# Fitting a nanobody to the helix and sheet of HigA

This site on the bacterial killer suppression protein HigA poses a mixed chemical problem. Isoleucines alternate with glutamates along a β-strand, beside a helix bearing both nonpolar and basic side chains. A binder must cover the hydrocarbon without stranding the charges and backbone groups interspersed with it.

Target sequence: MYGSKMAGKLQQRLMELKAAICLDDISRRPPPRCHLMTGDRDGQLSVDLKHPYRLYFIPANDPIPKTDDGSLDWCKVTEIEIIEVFDPH

Starting nanobody (VHH) sequence: QVQLQESGGGLVQAGGSLRLSCAASERLSDRFAVGWFRQAPGREREFLAQIRLSNGKTYYAESVKDRTTISRDNAKNTVYLEMNNLNADDTGIYFCAAIEILTLGSGPYAEYWGQGTQVTVSS

Co-folded model of the target and the binder:
Amino acid sequence: MYGSKMAGKLQQRLMELKAAICLDDISRRPPPRCHLMTGDRDGQLSVDLKHPYRLYFIPANDPIPKTDDGSLDWCKVTEIEIIEVFDPH
Amino acid sequence: QVQLQESGGGLVQAGGSLRLSCAASERLSDRFAVGWFRQAPGREREFLAQIRLSNGKTYYAESVKDRTTISRDNAKNTVYLEMNNLNADDTGIYFCAAIEILTLGSGPYAEYWGQGTQVTVSS
């Protein structure tokens, strides 16, 4: 499906996700740089793969965990739906 | 090993509609979401829509959200994509995929892809 170096980086990110207890365990700093998207991808999260590609996903917990202020509760996200690997430019 | 087969592609007139089917060779567990993707010539594959099998919740790409519906028939192990108001930019190969919900801290994760069905929109 993807190139060999991309597949290796994808597998590394999948291993990190599998080792986490919740989404808050995934580093928001490089190399993964996990963060919430805005605009057309509002509600999605991304992690970096091999530049410039990213892995996009959404929380799968039902209901989606929220803090009191309505923001995503990262410590309670324990399931995700993978959407795509994408080059944003 | 699950196999997915897309059907319903072909030639469609601009302004028309399509309905694609994604049939699974066996019943998928509720741990999967089934999604639709497409790839136009010379472009990267793009996400269109997905439906979670456990609860039927849907999620759509913003670019097609207003004219696209994903649905399922559990008795037939089949997921459908309907898209209206087609134009030439909708031409491409349409793929379905079953992608297991990833539980953080857990082992198994599977994804299965169909071979694709061609949709061609004529003006």

Residues are numbered sequentially along each chain, without an antibody numbering scheme. All structures and binding effects here are computed estimates that await experimental testing.

Initially, the nanobody's CDR3 loop lies against the helix and strand, pairing its backbone with target Thr78 and Ile80, while CDR2 reaches target Gln44, Asp62 and Glu81. Each variant adds one mutation to the best design so far, called the current lead.

## The helical face and the sheet

With isoleucine in place of Gly107 in CDR3, the predicted binding advantage over the starting design goes to the variant, which becomes the current lead. Glycine only grazes target Lys18, whereas isoleucine packs against Leu14 and Met15, plausibly covering unused nonpolar surface on the helix. Other contacts shift too: binder Gln50 and Thr103 gain hydrogen bonds to the target, while binder Arg45 loses hold of its N-terminus, so the benefit may not be wholly local.

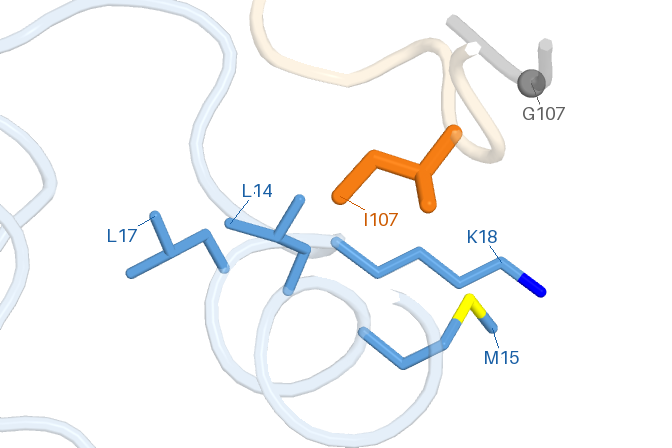
Isoleucine (orange) in place of Gly107 (gray, with the old binder laid onto the new pose), near target Leu14, Met15 and Lys18 (blue). These views use one predicted model apiece and draw its polar contacts as dashes; the description keeps to bonds found in a majority of the models.

The predicted affinity conferred by serine in place of Tyr59 in CDR2 trails that of the current lead by a wide margin. Tyrosine hydrogen-bonds to target Gln44 and packs against Gln44, Ile58 and Ile83. Serine is probably too short to span this patch, although the variant has no reliable structure to confirm it.

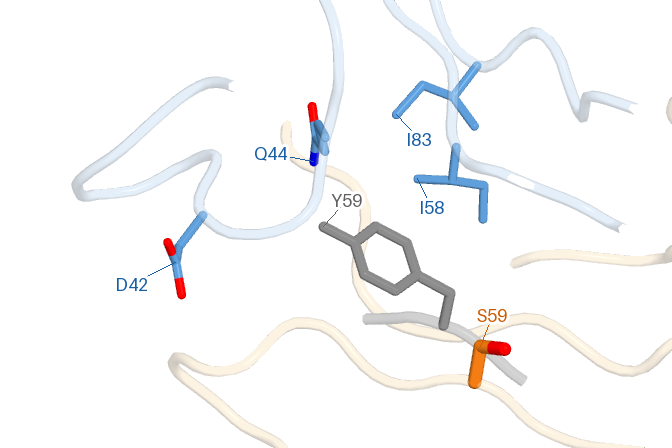
Serine in place of Tyr59, with target Gln44, Ile58 and Ile83.

## CDR3 along the strand

The model estimates that tyrosine in place of Thr103 greatly diminishes binding. Threonine hydrogen-bonds to target Glu79 from between two residues that pair with the target backbone. Tyrosine carries its hydroxyl much farther out, on a ring that may not fit here; how this variant would dock is uncertain.

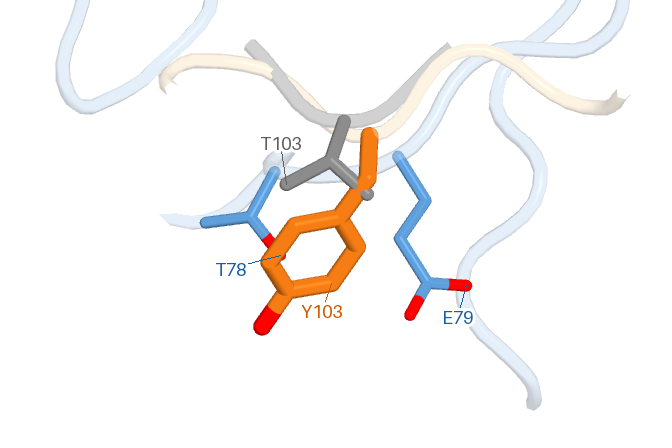
Tyrosine in place of Thr103, with target Thr78 and Glu79.

With glycine in place of Leu102, affinity is estimated to be far lower than that of the current lead, and no dependable complex emerges. Leucine both packs against target Ile80 and pairs with its backbone. Glycine could in principle keep the pairing, but it removes the packing and probably loosens the loop.

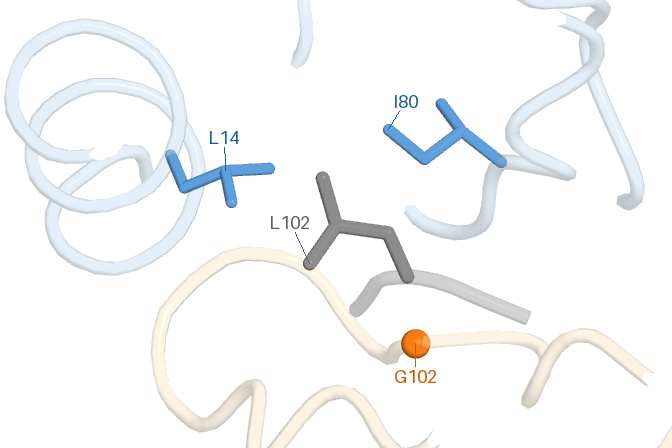
Glycine in place of Leu102, with target Leu14 and Ile80.

Leucine in place of Ile101 leaves a large predicted advantage with the current lead. Isoleucine rests on target Ala60, Glu79 and Glu81, and its isomer cannot be placed with confidence. Since the two are similarly hydrophobic, shape is the likely issue: isoleucine branches at the β-carbon, which suits an extended backbone.

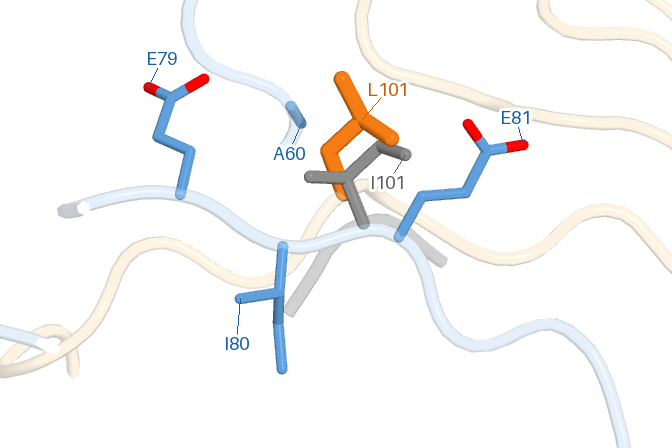
Leucine in place of Ile101, with target Ala60, Glu79 and Glu81.

The affinity expected from serine in place of Thr103 trails that of the current lead. The hydrogen bond to target Glu79 survives, and binder Pro108 gains contact with Lys18, but binder Leu104 and Ile107 lose target Ile21 and Met15, respectively. A hydroxyl alone thus seems insufficient; threonine's methyl group may help to set the loop's shape.

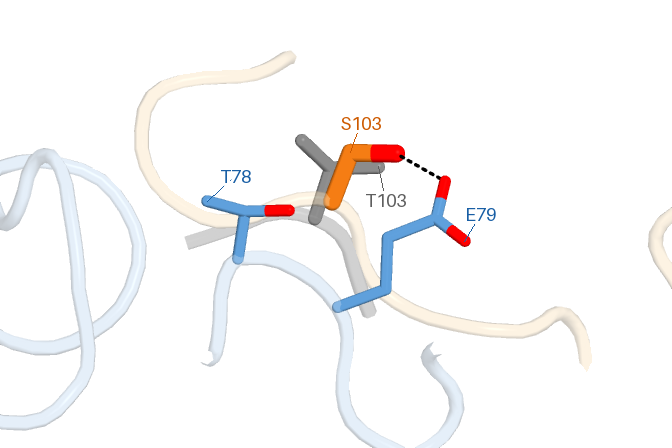
Serine in place of Thr103, with target Thr78 and Glu79.

Valine in place of Leu104 is calculated to diminish binding sharply. Leucine packs against target Ile21, Cys22 and Thr78 while pairing with the Thr78 backbone. The shorter valine may fail to reach into this recess, though its predicted position is too uncertain to tell.

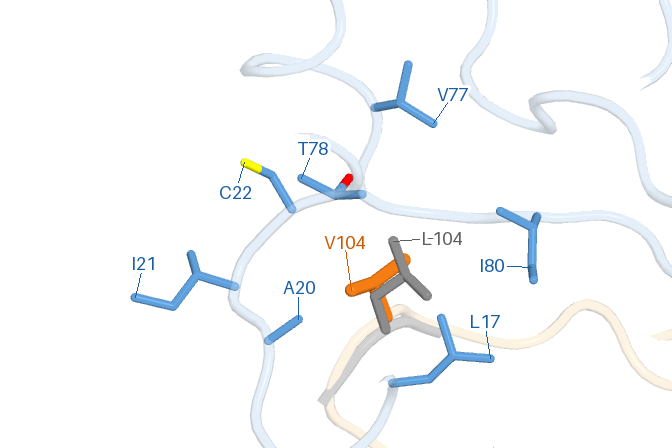
Valine in place of Leu104, with target Ile21, Cys22 and Thr78.

## CDR2 and the two sides of CDR3

The variant with leucine in place of Lys57 in CDR2 has a much lower estimated affinity than the current lead. Both side chains only brush target Asp62, although the lysine forms a salt bridge with it in the starting design. Binder Asn55 also loses its hydrogen bond to Asp62, and CDR3 loses packing on target Ile21 and Met15. Removing a positive charge beside the carboxylate may be costly, but the direct contacts scarcely explain so large an effect.

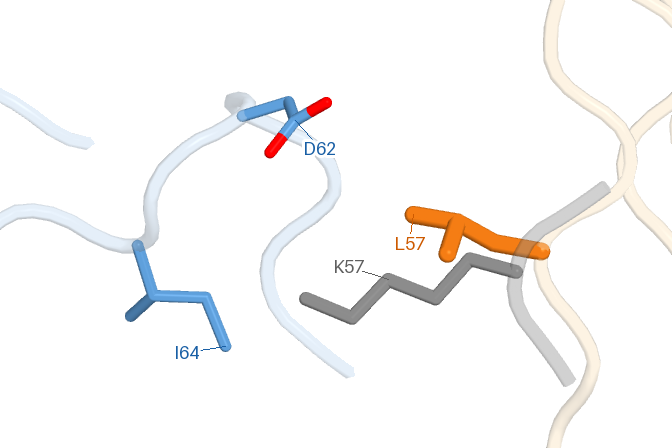
Leucine in place of Lys57, with target Asp62 and Ile64.

Threonine in place of Leu102 puts the variant at a severe predicted disadvantage, with no trustworthy binding geometry. Like glycine, the short, polar threonine probably cannot reproduce leucine's packing on target Ile80.

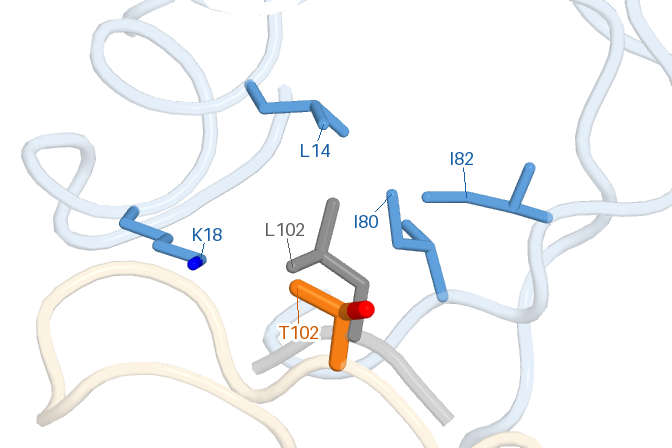
Threonine in place of Leu102, with target Leu14, Ile80 and Ile82.

The computed affinity with aspartate in place of Tyr59 falls far below that of the current lead, and the arrangement of the complex is unresolved. Aspartate, like serine, lacks the ring that covers target Ile58 and Ile83. It would also bring a negative charge near target Asp42, a possible further penalty.

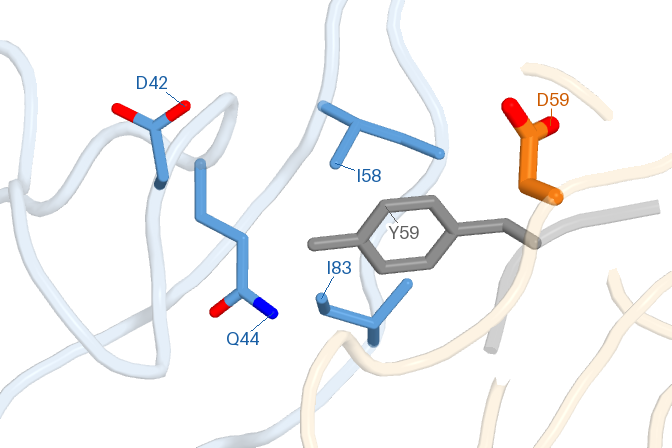
Aspartate in place of Tyr59, with target Asp42, Gln44, Ile58 and Ile83.

According to the model, isoleucine in place of Glu111 in CDR3 weakens binding greatly. Glutamate makes only glancing contact with target Ala7 and Leu10, and isoleucine finds no lasting partner. Packing is redistributed: binder Phe37 gains target Ile83 and Glu84, and Leu104 trades Ile21 for Leu17, while binder Ile107 loses Met15 and Tyr109 loses Leu10. These changes offer no clear explanation, though an effect on loop conformation is possible.

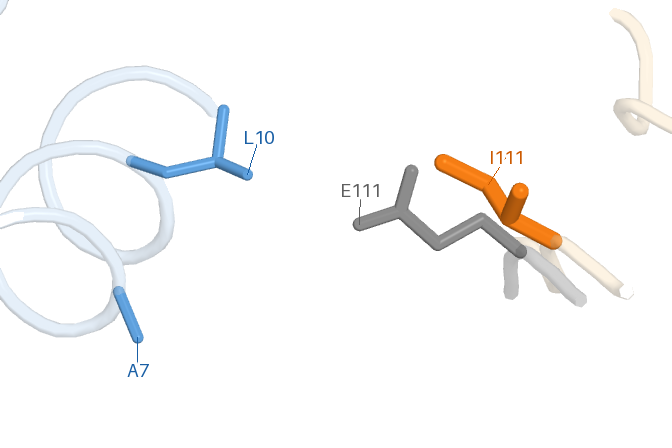
Isoleucine in place of Glu111, with target Ala7 and Leu10.

## The base and tip of CDR3

With lysine in place of Ile99, affinity is estimated to be higher than that of the current lead, and the mutation is carried forward. Isoleucine hardly reaches target Ile82, whereas lysine packs against it and hydrogen-bonds to the Ile83 backbone. A long, flexible chain ending in a donor appears to suit this strand edge. In the framework, binder Glu44 and Phe47 also gain hydrogen bonds to target Tyr53 and the Glu84 backbone, although Glu44 comes near the like-charged Asp87.

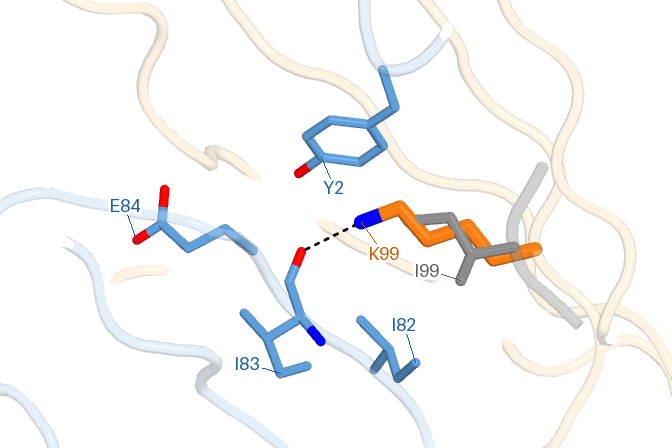
Lysine in place of Ile99, with target Ile82, Ile83 and Glu84.

Methionine in place of Leu104 gives the variant the predicted advantage, making it the current lead. In the preceding design, leucine packs against target Cys22, Leu23, Ile26, Thr78 and Ile80. Methionine gives up Ile26 and Ile80 but adds Leu17, Ala20 and Ile21, and it preserves the backbone pairing with Thr78. Taken with the valine result, this suggests a recess that rewards reach and flexibility.

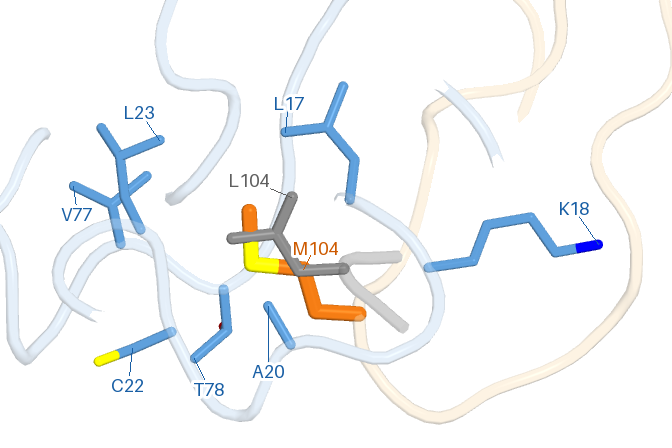
Methionine in place of Leu104, with target Leu17, Ala20, Cys22, Leu23 and Thr78.

The predicted affinity conferred by arginine in place of Lys99 roughly equals that of the current lead, which keeps its lysine. Arginine retains the packing on target Ile82 and the hydrogen bond to the Ile83 backbone, and adds one to the Ile82 backbone. The extra bond brings no evident benefit; either long, basic side chain seems adequate.

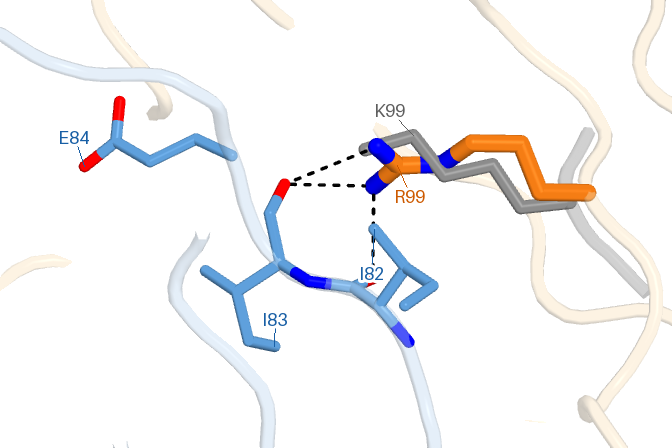
Arginine in place of Lys99, with target Ile82, Ile83 and Glu84.

The model estimates that methionine in place of Leu102 diminishes binding. It keeps leucine's packing on target Leu17, Lys18 and Ile80 and the backbone pairing with Ile80, and even reaches Leu14, so lost contacts do not explain the decline. Leucine may simply fill the space better, or sacrifice less flexibility on binding.

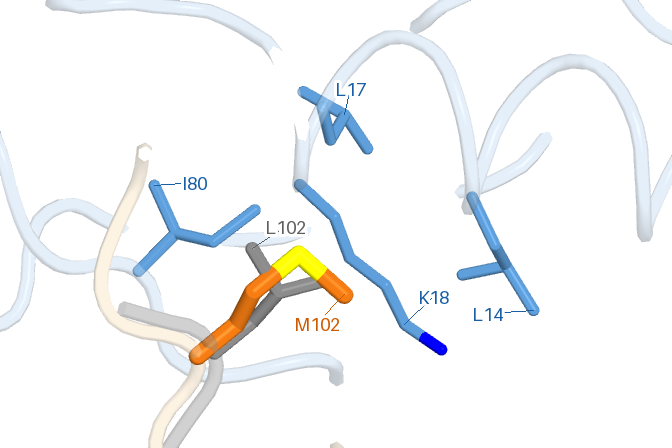
Methionine in place of Leu102, with target Leu14, Leu17, Lys18 and Ile80.

With tyrosine in place of Lys99, estimated affinity is far lower than that of the current lead, and the calculation yields no convincing complex. The rigid, uncharged ring probably cannot lie along target Ile82 and deliver a donor to the Ile83 backbone as lysine and arginine do.

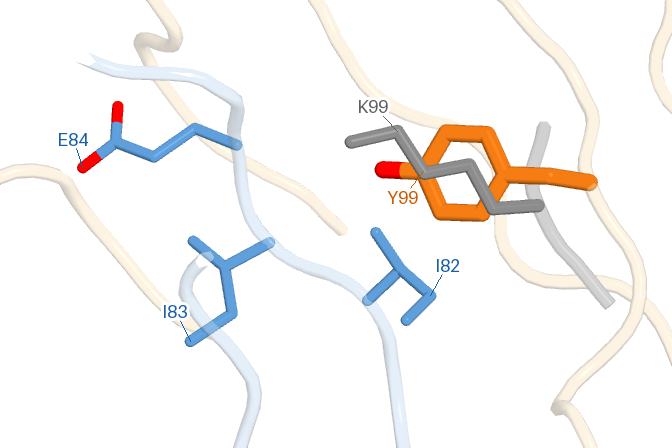
Tyrosine in place of Lys99, with target Ile82, Ile83 and Glu84.

## The sheet surface and the strand edge

Phenylalanine in place of Tyr59 is essentially tied with the current lead in predicted binding, and tyrosine stays. The hydrogen bond to target Gln44 disappears, but the ring still packs on Gln44 and Ile83 and regains Ile58, a contact lost when Met104 was introduced. Alongside the serine and aspartate variants, this implies that the ring matters more than its hydroxyl.

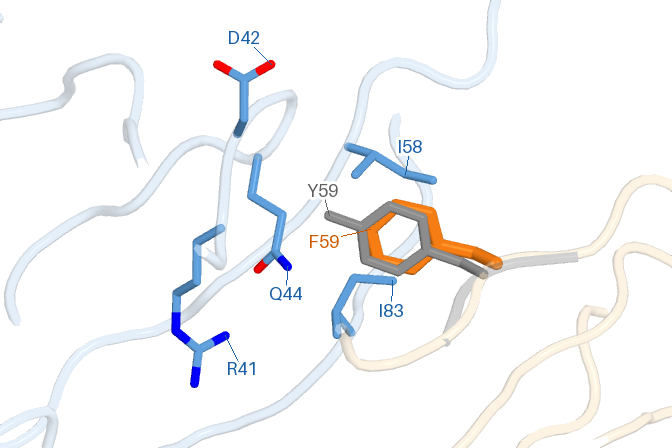
Phenylalanine in place of Tyr59, with target Gln44, Ile58 and Ile83.

The affinity computed for proline in place of Thr103 falls well short of the current lead's, a large loss. Threonine packs on and hydrogen-bonds to target Glu79, whereas proline only skims Thr78 and Glu79. Binder Ser106 gains backbone pairing with target Lys18, but Met104 loses Leu17 and Ile21. Proline removes the hydroxyl and constrains the backbone, which may displace its neighbor.

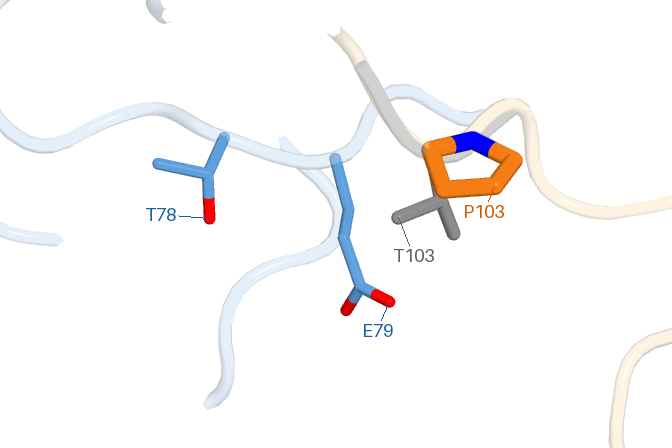
Proline in place of Thr103, with target Thr78 and Glu79.

## What HigA asks of a binder

The best design overall carries isoleucine in place of Gly107, lysine in place of Ile99 and methionine in place of Leu104. It is predicted to bind far better than the starting nanobody, through a confidently modelled interface.

Final sequence: QVQLQESGGGLVQAGGSLRLSCAASERLSDRFAVGWFRQAPGREREFLAQIRLSNGKTYYAESVKDRTTISRDNAKNTVYLEMNNLNADDTGIYFCAAKEILTMGSIPYAEYWGQGTQVTVSS

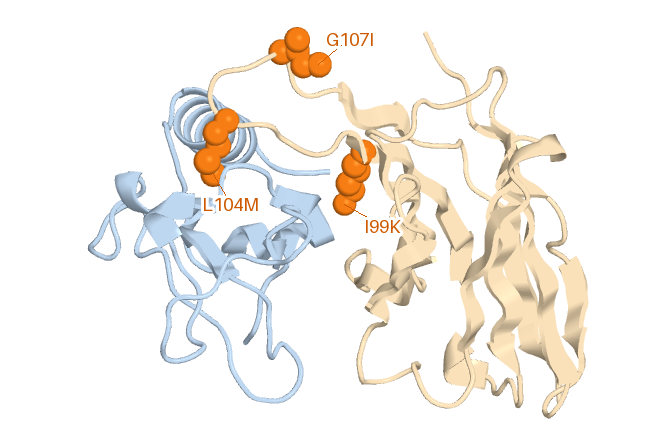
The final complex, with the target in pale blue, the binder in pale orange and side chains that differ from the start as orange spheres.

The predictions favor a CDR3 that pairs its backbone with target Thr78 and Ile80 and presents closely fitted side chains: isoleucine at binder position 101, leucine at 102, threonine at 103 facing target Glu79, and methionine at 104 reaching toward target Leu17 and Leu23. Position 99 suits lysine or arginine, which can pack on target Ile82 and donate to the strand's backbone. Isoleucine is preferred to glycine at 107, although its helix contacts are not evident in the final model.

In CDR2, the predictions favor an aromatic ring at 59 over target Gln44 and Ile83, and lysine at 57 beside target Asp62. Binder Arg52 forms a salt bridge with target Glu81, but its contribution is untested.

They disfavor small polar residues at 59, shorter side chains at 102 and 104, tyrosine at 99 or 103, proline at 103, and the nonpolar replacements tried for Lys57 and Glu111. Even conservative exchanges at 101 to 103 carry a predicted cost, so matching shape appears to matter more there than adding contacts.